# A nanobody against the copper chaperone PCu(A)C

The target is the bacterial copper chaperone PCu(A)C: MISSRALSAAFLTLAVLISPAVGHDFQAGSITINHPWSRATPPVAPVAGGYLTLTNDGGMADRLVSISSPLSERAEIHESTVIDGVASMRPVQNGIEIGAGKTVELQPGGIHIMFLKPSRPLKEGERFAATLVFEQAGTIDVEFAVQNMGARPEFANEHDGHGEAVQ

The starting nanobody is: QVQLVESGGGLVQAGGSLRLSCAASGFTVSEVSPAWYRQAPGKEREWVAAIIKLNGETKYADSVKGRFTISRDNAKNTVYLQMNSLKPEDTAVYYCYVNRKRRYWGQGTQVTVSA

Structure prediction before any mutation:
Amino acid sequence: MISSRALSAAFLTLAVLISPAVGHDFQAGSITINHPWSRATPPVAPVAGGYLTLTNDGGMADRLVSISSPLSERAEIHESTVIDGVASMRPVQNGIEIGAGKTVELQPGGIHIMFLKPSRPLKEGERFAATLVFEQAGTIDVEFAVQNMGARPEFANEHDGHGEAVQ
Amino acid sequence: QVQLVESGGGLVQAGGSLRLSCAASGFTVSEVSPAWYRQAPGKEREWVAAIIKLNGETKYADSVKGRFTISRDNAKNTVYLQMNSLKPEDTAVYYCYVNRKRRYWGQGTQVTVSA
Repeated sequence: MISSRALSAAFLTLAVLISPAVGHDFQAGSITINHPWSRATPPVAPVAGGYLTLTNDGGMADRLVSISSPLSERAEIHESTVIDGVASMRPVQNGIEIGAGKTVELQPGGIHIMFLKPSRPLKEGERFAATLVFEQAGTIDVEFAVQNMGARPEFANEHDGHGEAVQ
Repeated sequence: QVQLVESGGGLVQAGGSLRLSCAASGFTVSEVSPAWYRQAPGKEREWVAAIIKLNGETKYADSVKGRFTISRDNAKNTVYLQMNSLKPEDTAVYYCYVNRKRRYWGQGTQVTVSA
């Protein structure tokens, strides 16, 4: 009789520790996933982009090792670079390492997610789900918020100059 | 309440096989993306395999691809890890994992692979 009340109290305490997803941020252990976003696409697009920021507040490195979404059968991590004046895009083979205390930003023109052959066009204001798998922190479902087709990362406007726009 | 109970670990010779089970209660395994993790002595925990809820896809760490298979039986509310062609480096405590509003880890089951 008494044991049941004590057990109930302990379980209630554990349930209070549930951390809901707040706004555009998601958390898996020491990893915070900030602001997953994408751009609207034309009616038929060969890829849809995925962007977000990963912050590791833990004492150990972690790694994003897999990304999946119903949006496409295959999601890849790619890096855009300029080599000898030629822009190129190549896959990142071993996932994304996030060192202890470090932040890695996935953005247009840098490291980013590519959702290959999306099953539908993306429209501004829409959301789509994805699952991220981390080497240490576990798995977590996130939502990407679809922005307008010309959306840019927050840092693109840091210097409000009228020079070349960042795509 | 959410509980995850692993079983099926043990001692096996290299080249052998084991099947781990994770009996789940407090939720339905089809509601989540269940995963297996492992931790060898003196090493950090590492991901092994997952079933992705969103599309039903199975995913594996490179070190186990082709040897391990994750599956689930929704009627028994149980997740499995079939481990074939076991190697001494597969020796670890194996943990079942789910994220359902928060992260849940099982207590683990020991797998020991002798040379």

All structures and binding outcomes here are model predictions, and none has been measured in an assay. Numbering is sequential along each chain, with no antibody scheme applied.

The nanobody sits against the target's segment from A129 to D141 and the neighboring stretch from V65 to P70. Its framework takes part directly: Y37 hydrogen-bonds to the backbone of target F134 and G138, while W47 rests on V65 and V133 and pairs its backbone with that of E135. CDR2 covers target S68, P70 and T131, and its K53 forms a salt bridge with D141. CDR3 reaches target A28, G29 and A137 through T139.

Each round compares one replacement with the parent, the best design so far.

## CDR3 at G138 and T139, CDR2 at S68 and T131

Round 1 changes Y to L at position 97 in CDR3, and is predicted to weaken binding greatly. The parent's tyrosine lies against target G138 and T139 and hydrogen-bonds to the T139 backbone. Glycine leaves the main chain exposed, a good surface for a flat ring. Leucine has neither ring nor hydroxyl, which may explain why the model cannot place this variant confidently.

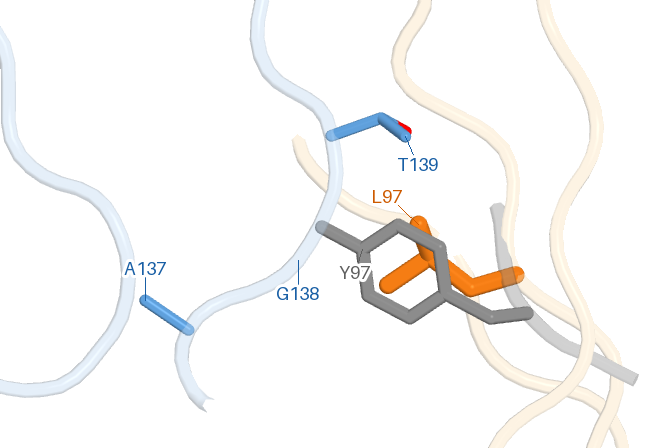
Y to L at position 97 beside target A137, G138 and T139, with the old side chain gray, the new one orange and target residues blue. Dashes in these pictures mark polar contacts in a single prediction; only those that persist from model to model count as bonds in the text.

In round 2, I to Q at position 52 in CDR2 is strongly disfavored by the calculation. Isoleucine packs against the target's strand residues S68 and T131. Glutamine could in principle hydrogen-bond to their hydroxyls, but no reliable pose emerges. The spot seems to call for compact nonpolar packing.

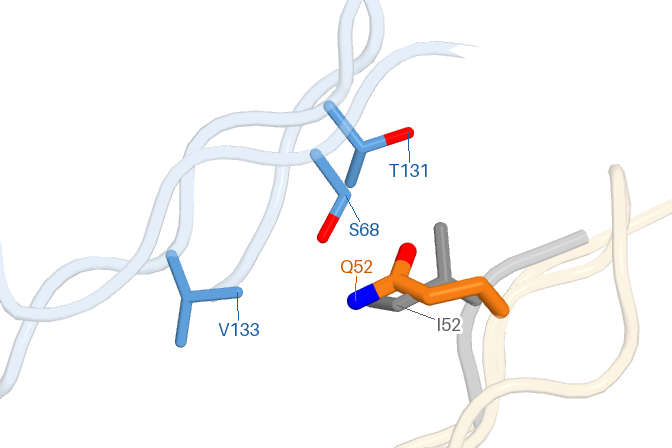
I to Q at position 52, overlaid on the parent's pose, with target S68, T131 and V133.

Round 3 tries Y to R at position 97, which is far inferior by the score. Arginine offers a planar end and hydrogen-bond donors, yet the variant's placement is uncertain. A flexible, charged chain is probably a poor substitute for a rigid ring on the uncharged target residues G138 and T139.

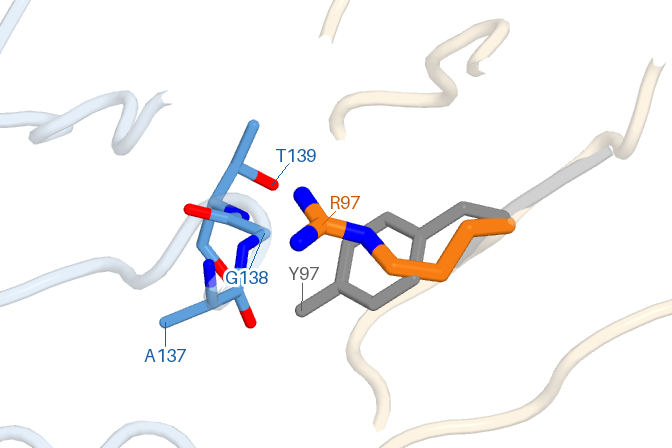
Y to R at position 97, overlaid on the parent's pose, with target A137, G138 and T139.

Predicted binding weakens sharply in round 4, with I to H at position 52. A flat, polar ring replaces the branched hydrocarbon that rests on target S68 and T131, and the model settles on no clear arrangement. Shape, polarity or both could be responsible.

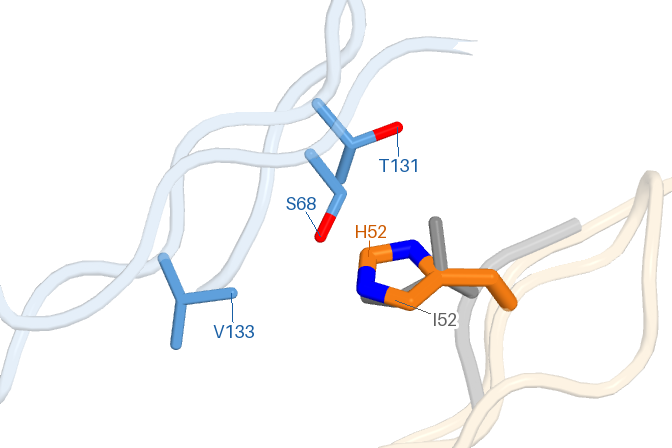
I to H at position 52, overlaid on the parent's pose, with target S68, T131 and V133.

Round 5, E to D at position 57 in CDR2, is favored by the calculation. Glutamate hydrogen-bonds to target S68, whereas the shorter aspartate keeps the charge but makes no lasting contact with the target. The contacts do not explain the gain, though they suggest this hydrogen bond is dispensable. The D57 design becomes the parent.

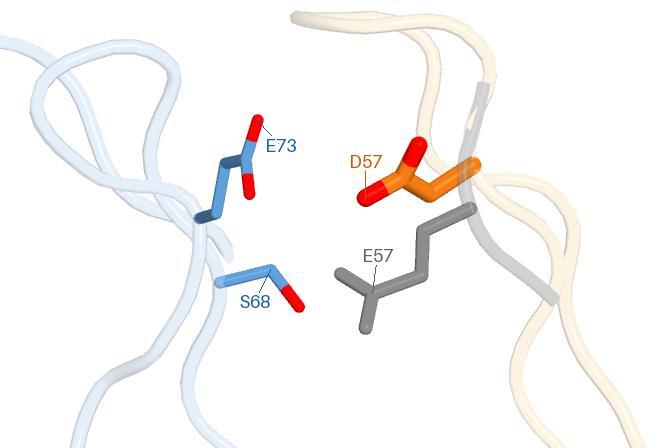
E to D at position 57, with target S68 and E73.

Round 6 makes the replacement Y to M at position 97, and the result is much inferior by the score. Methionine is pliable and nonpolar, but cannot reproduce tyrosine's broad face on target G138 or its hydrogen bond to the T139 backbone. No dependable pose is found. Leucine, arginine and methionine all lack both ring and hydroxyl, so the value of each feature remains unresolved.

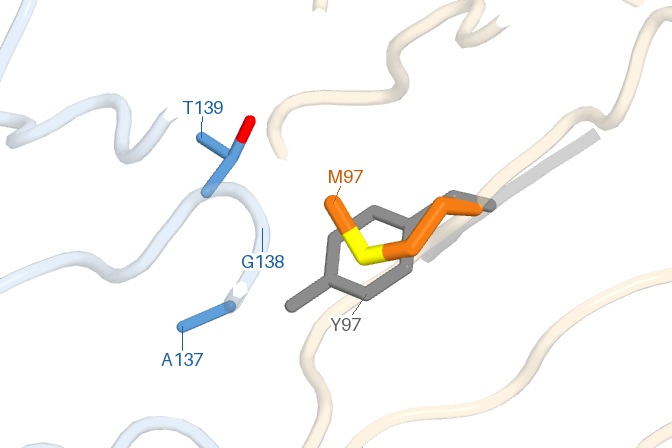
Y to M at position 97, with target A137, G138 and T139.

I to V at position 52, in round 7, is predicted to weaken binding substantially. Valine keeps isoleucine's branching and nonpolar character with one carbon fewer, yet the docking becomes uncertain. Filling the space over target S68 and T131 apparently takes isoleucine's full reach.

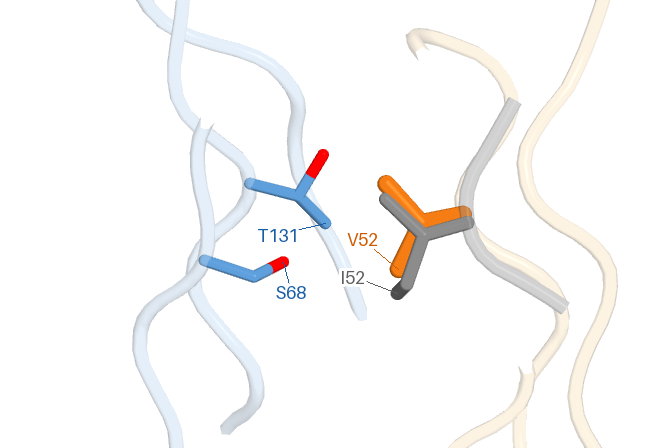
I to V at position 52, with target S68 and T131.

## CDR1 near T131, CDR3 near A28 and G29

The calculation heavily disfavors round 8, S to N at position 33 in CDR1. Serine only grazes target T131, T139 and D141, and with asparagine the model finds no convincing complex. Little direct contact is at stake, so the larger amide may crowd the interface or disturb the loop.

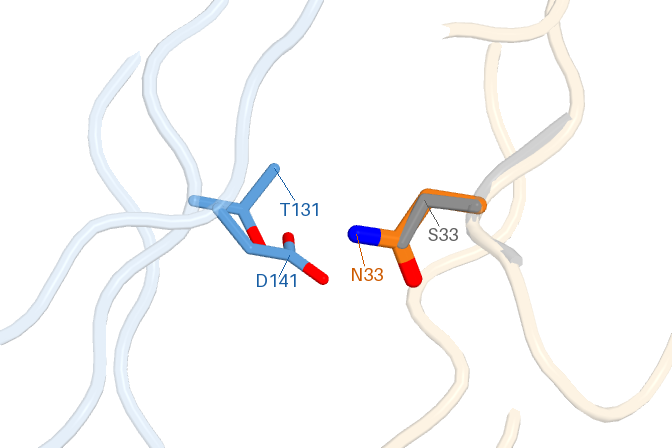
S to N at position 33, overlaid on the parent's pose, with target T131 and D141.

Round 9 changes R to Q at position 103 in CDR3, and is predicted to strengthen binding greatly. Arginine packs against target A28 and G29 and hydrogen-bonds to the A137 backbone. Glutamine keeps the A28 packing and the A137 bond, and trades packing on G29 for a hydrogen bond to its backbone. A neutral amide, able both to donate and to accept, plausibly suits this exposed main chain.

The framework contacts shift too. Binder Y37 gains a hydrogen bond to target T139, and Y37 and E44 both pack against Q136, while the backbone of binder R45 loses its bond to Q136. The new parent carries D57 and Q103.

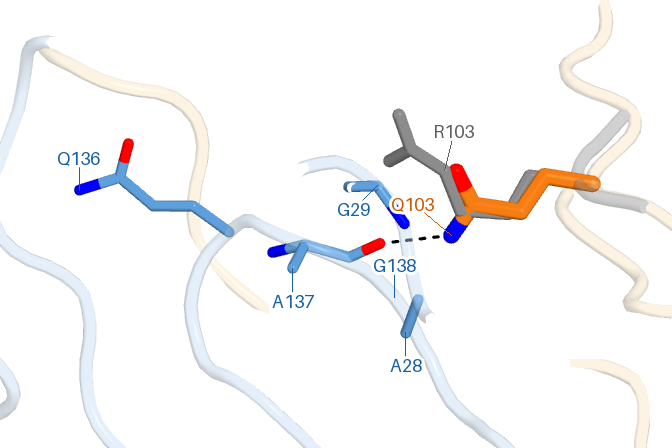
R to Q at position 103, with target A28, G29, Q136, A137 and G138.

## CDR2 on the strands, CDR3 against the backbone

In round 10, I to L at position 52 is far inferior by the score. Leucine still rests on target T131 but no longer on S68, and binder E46 loses its packing against target E135. Because the residues are isomers, shape is the likely cause. Together with glutamine, histidine and valine, this points to a close fit for isoleucine.

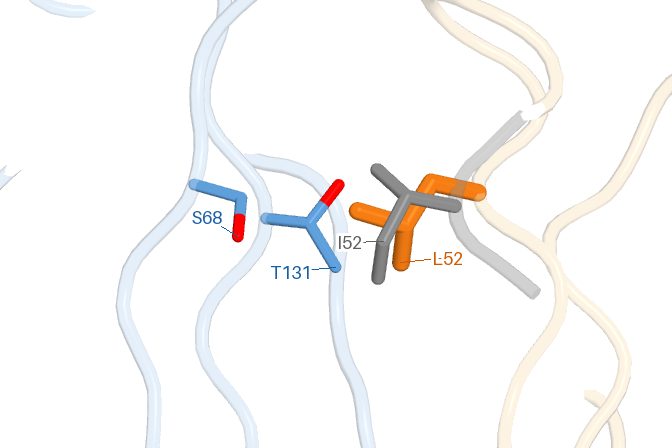
I to L at position 52, with target S68 and T131.

Round 11, Q to M at position 103, brings a large predicted weakening of binding. Methionine is similar in size and packs against target A28 and G29, but the hydrogen bonds to the G29 and A137 backbone disappear. So does the bond from binder Y37 to target T139. Packing alone seems insufficient here.

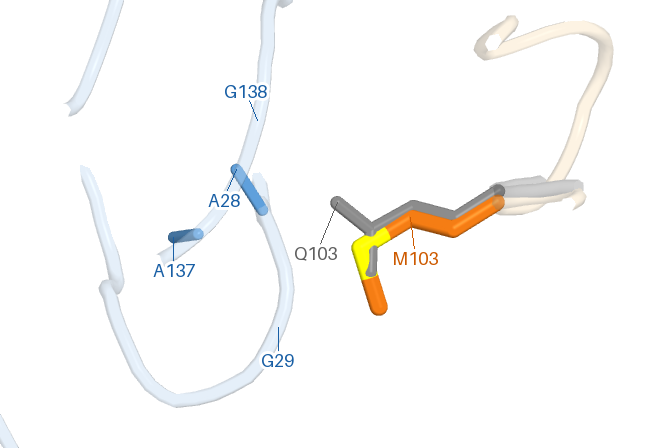
Q to M at position 103, with target A28, G29, A137 and G138.

K to N at position 59 in CDR2, round 12, is strongly disfavored by the calculation. Lysine merely brushes target S66 and S68, while asparagine hydrogen-bonds to both. Elsewhere, binder Y37 loses its bond to target T139. The new bonds may come at the expense of the fit across the interface, although the contacts do not settle the cause.

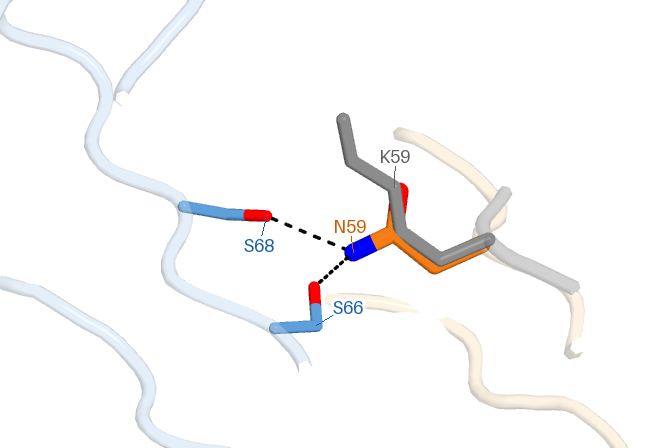
K to N at position 59, with target S66 and S68.

Round 13 introduces N to R at position 99 in CDR3, and is predicted to weaken binding considerably. Asparagine bonds to the target's T139 backbone in the starting design, but in this parent only skims Q27, T139 and I140. Arginine reaches the Q27 backbone with a hydrogen bond and packs against I140, and binder L54 gains contact with target D141. However, binder Q103 loses its packing on A28 and its bond to G29. The long side chain appears to displace a more valuable neighbor.

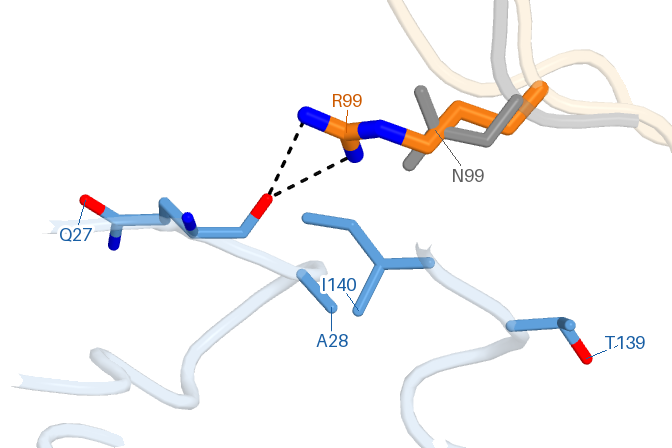
N to R at position 99, with target Q27, A28, T139 and I140.

With Q to K at position 103, round 14 is much inferior by the score. Glutamine's amide links the backbone of target G29 and A137, whereas the lysine variant cannot be positioned with confidence. Lysine is charged and its side chain can only donate hydrogen bonds. That arginine and methionine also trail glutamine suggests a preference for a neutral, polar group.

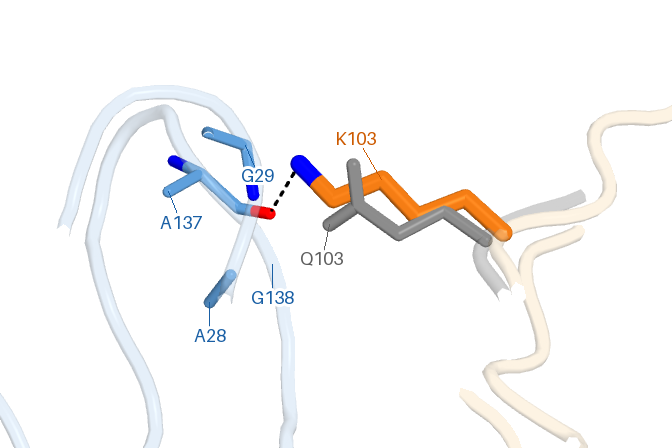
Q to K at position 103, with target A28, G29, A137 and G138.

## CDR1 beside T139

Round 15, A to V at position 35 in CDR1, is heavily disfavored by the calculation. Alanine makes only glancing contact with target T139, and valine leaves the pose in doubt. There may be no room for a branched side chain here.

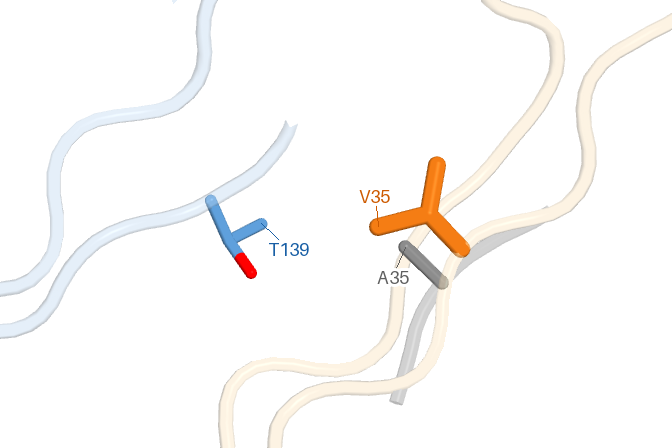
A to V at position 35, with target T139.

## What the target wants from a binder

The best design overall carries E to D at position 57 and R to Q at position 103. It is far superior to the start by the score, and its predicted interface is moderately confident.

Its sequence is: QVQLVESGGGLVQAGGSLRLSCAASGFTVSEVSPAWYRQAPGKEREWVAAIIKLNGDTKYADSVKGRFTISRDNAKNTVYLQMNSLKPEDTAVYYCYVNRKRQYWGQGTQVTVSA

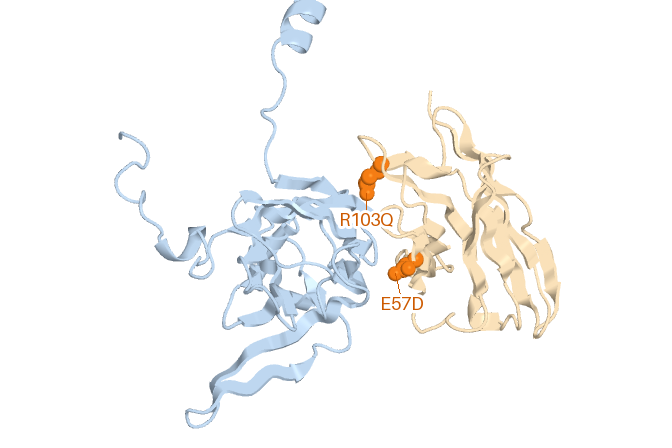
The whole final complex, with the target pale blue, the binder pale orange and side chains that differ from the start as orange spheres.

The predictions favor a binder that matches the target's exposed backbone and fits its strands closely. At binder position 97 they favor tyrosine, lying on G138 and bonding to T139. At 52 they favor isoleucine, spanning S68 and T131, over even its closest relatives. At 103 they favor glutamine's neutral amide between G29 and A137, and at 57 aspartate over glutamate.

Binder Y37 and W47 hold the target's V133 to T139 region, with E44 and R45 at Q136. L54 covers target P70, A129 and A130, and K53 pairs with D141. These positions are never varied, so their importance is inferred from contacts alone.

The calculations argue against enlarging the lightly touching binder residues S33, A35 and N99, exchanging K59 for asparagine, or placing a positive or nonpolar side chain at 103. They also discourage adding hydrogen bonds for their own sake: at 59 and 99, new bonds come with lost contacts elsewhere and much weaker predicted binding.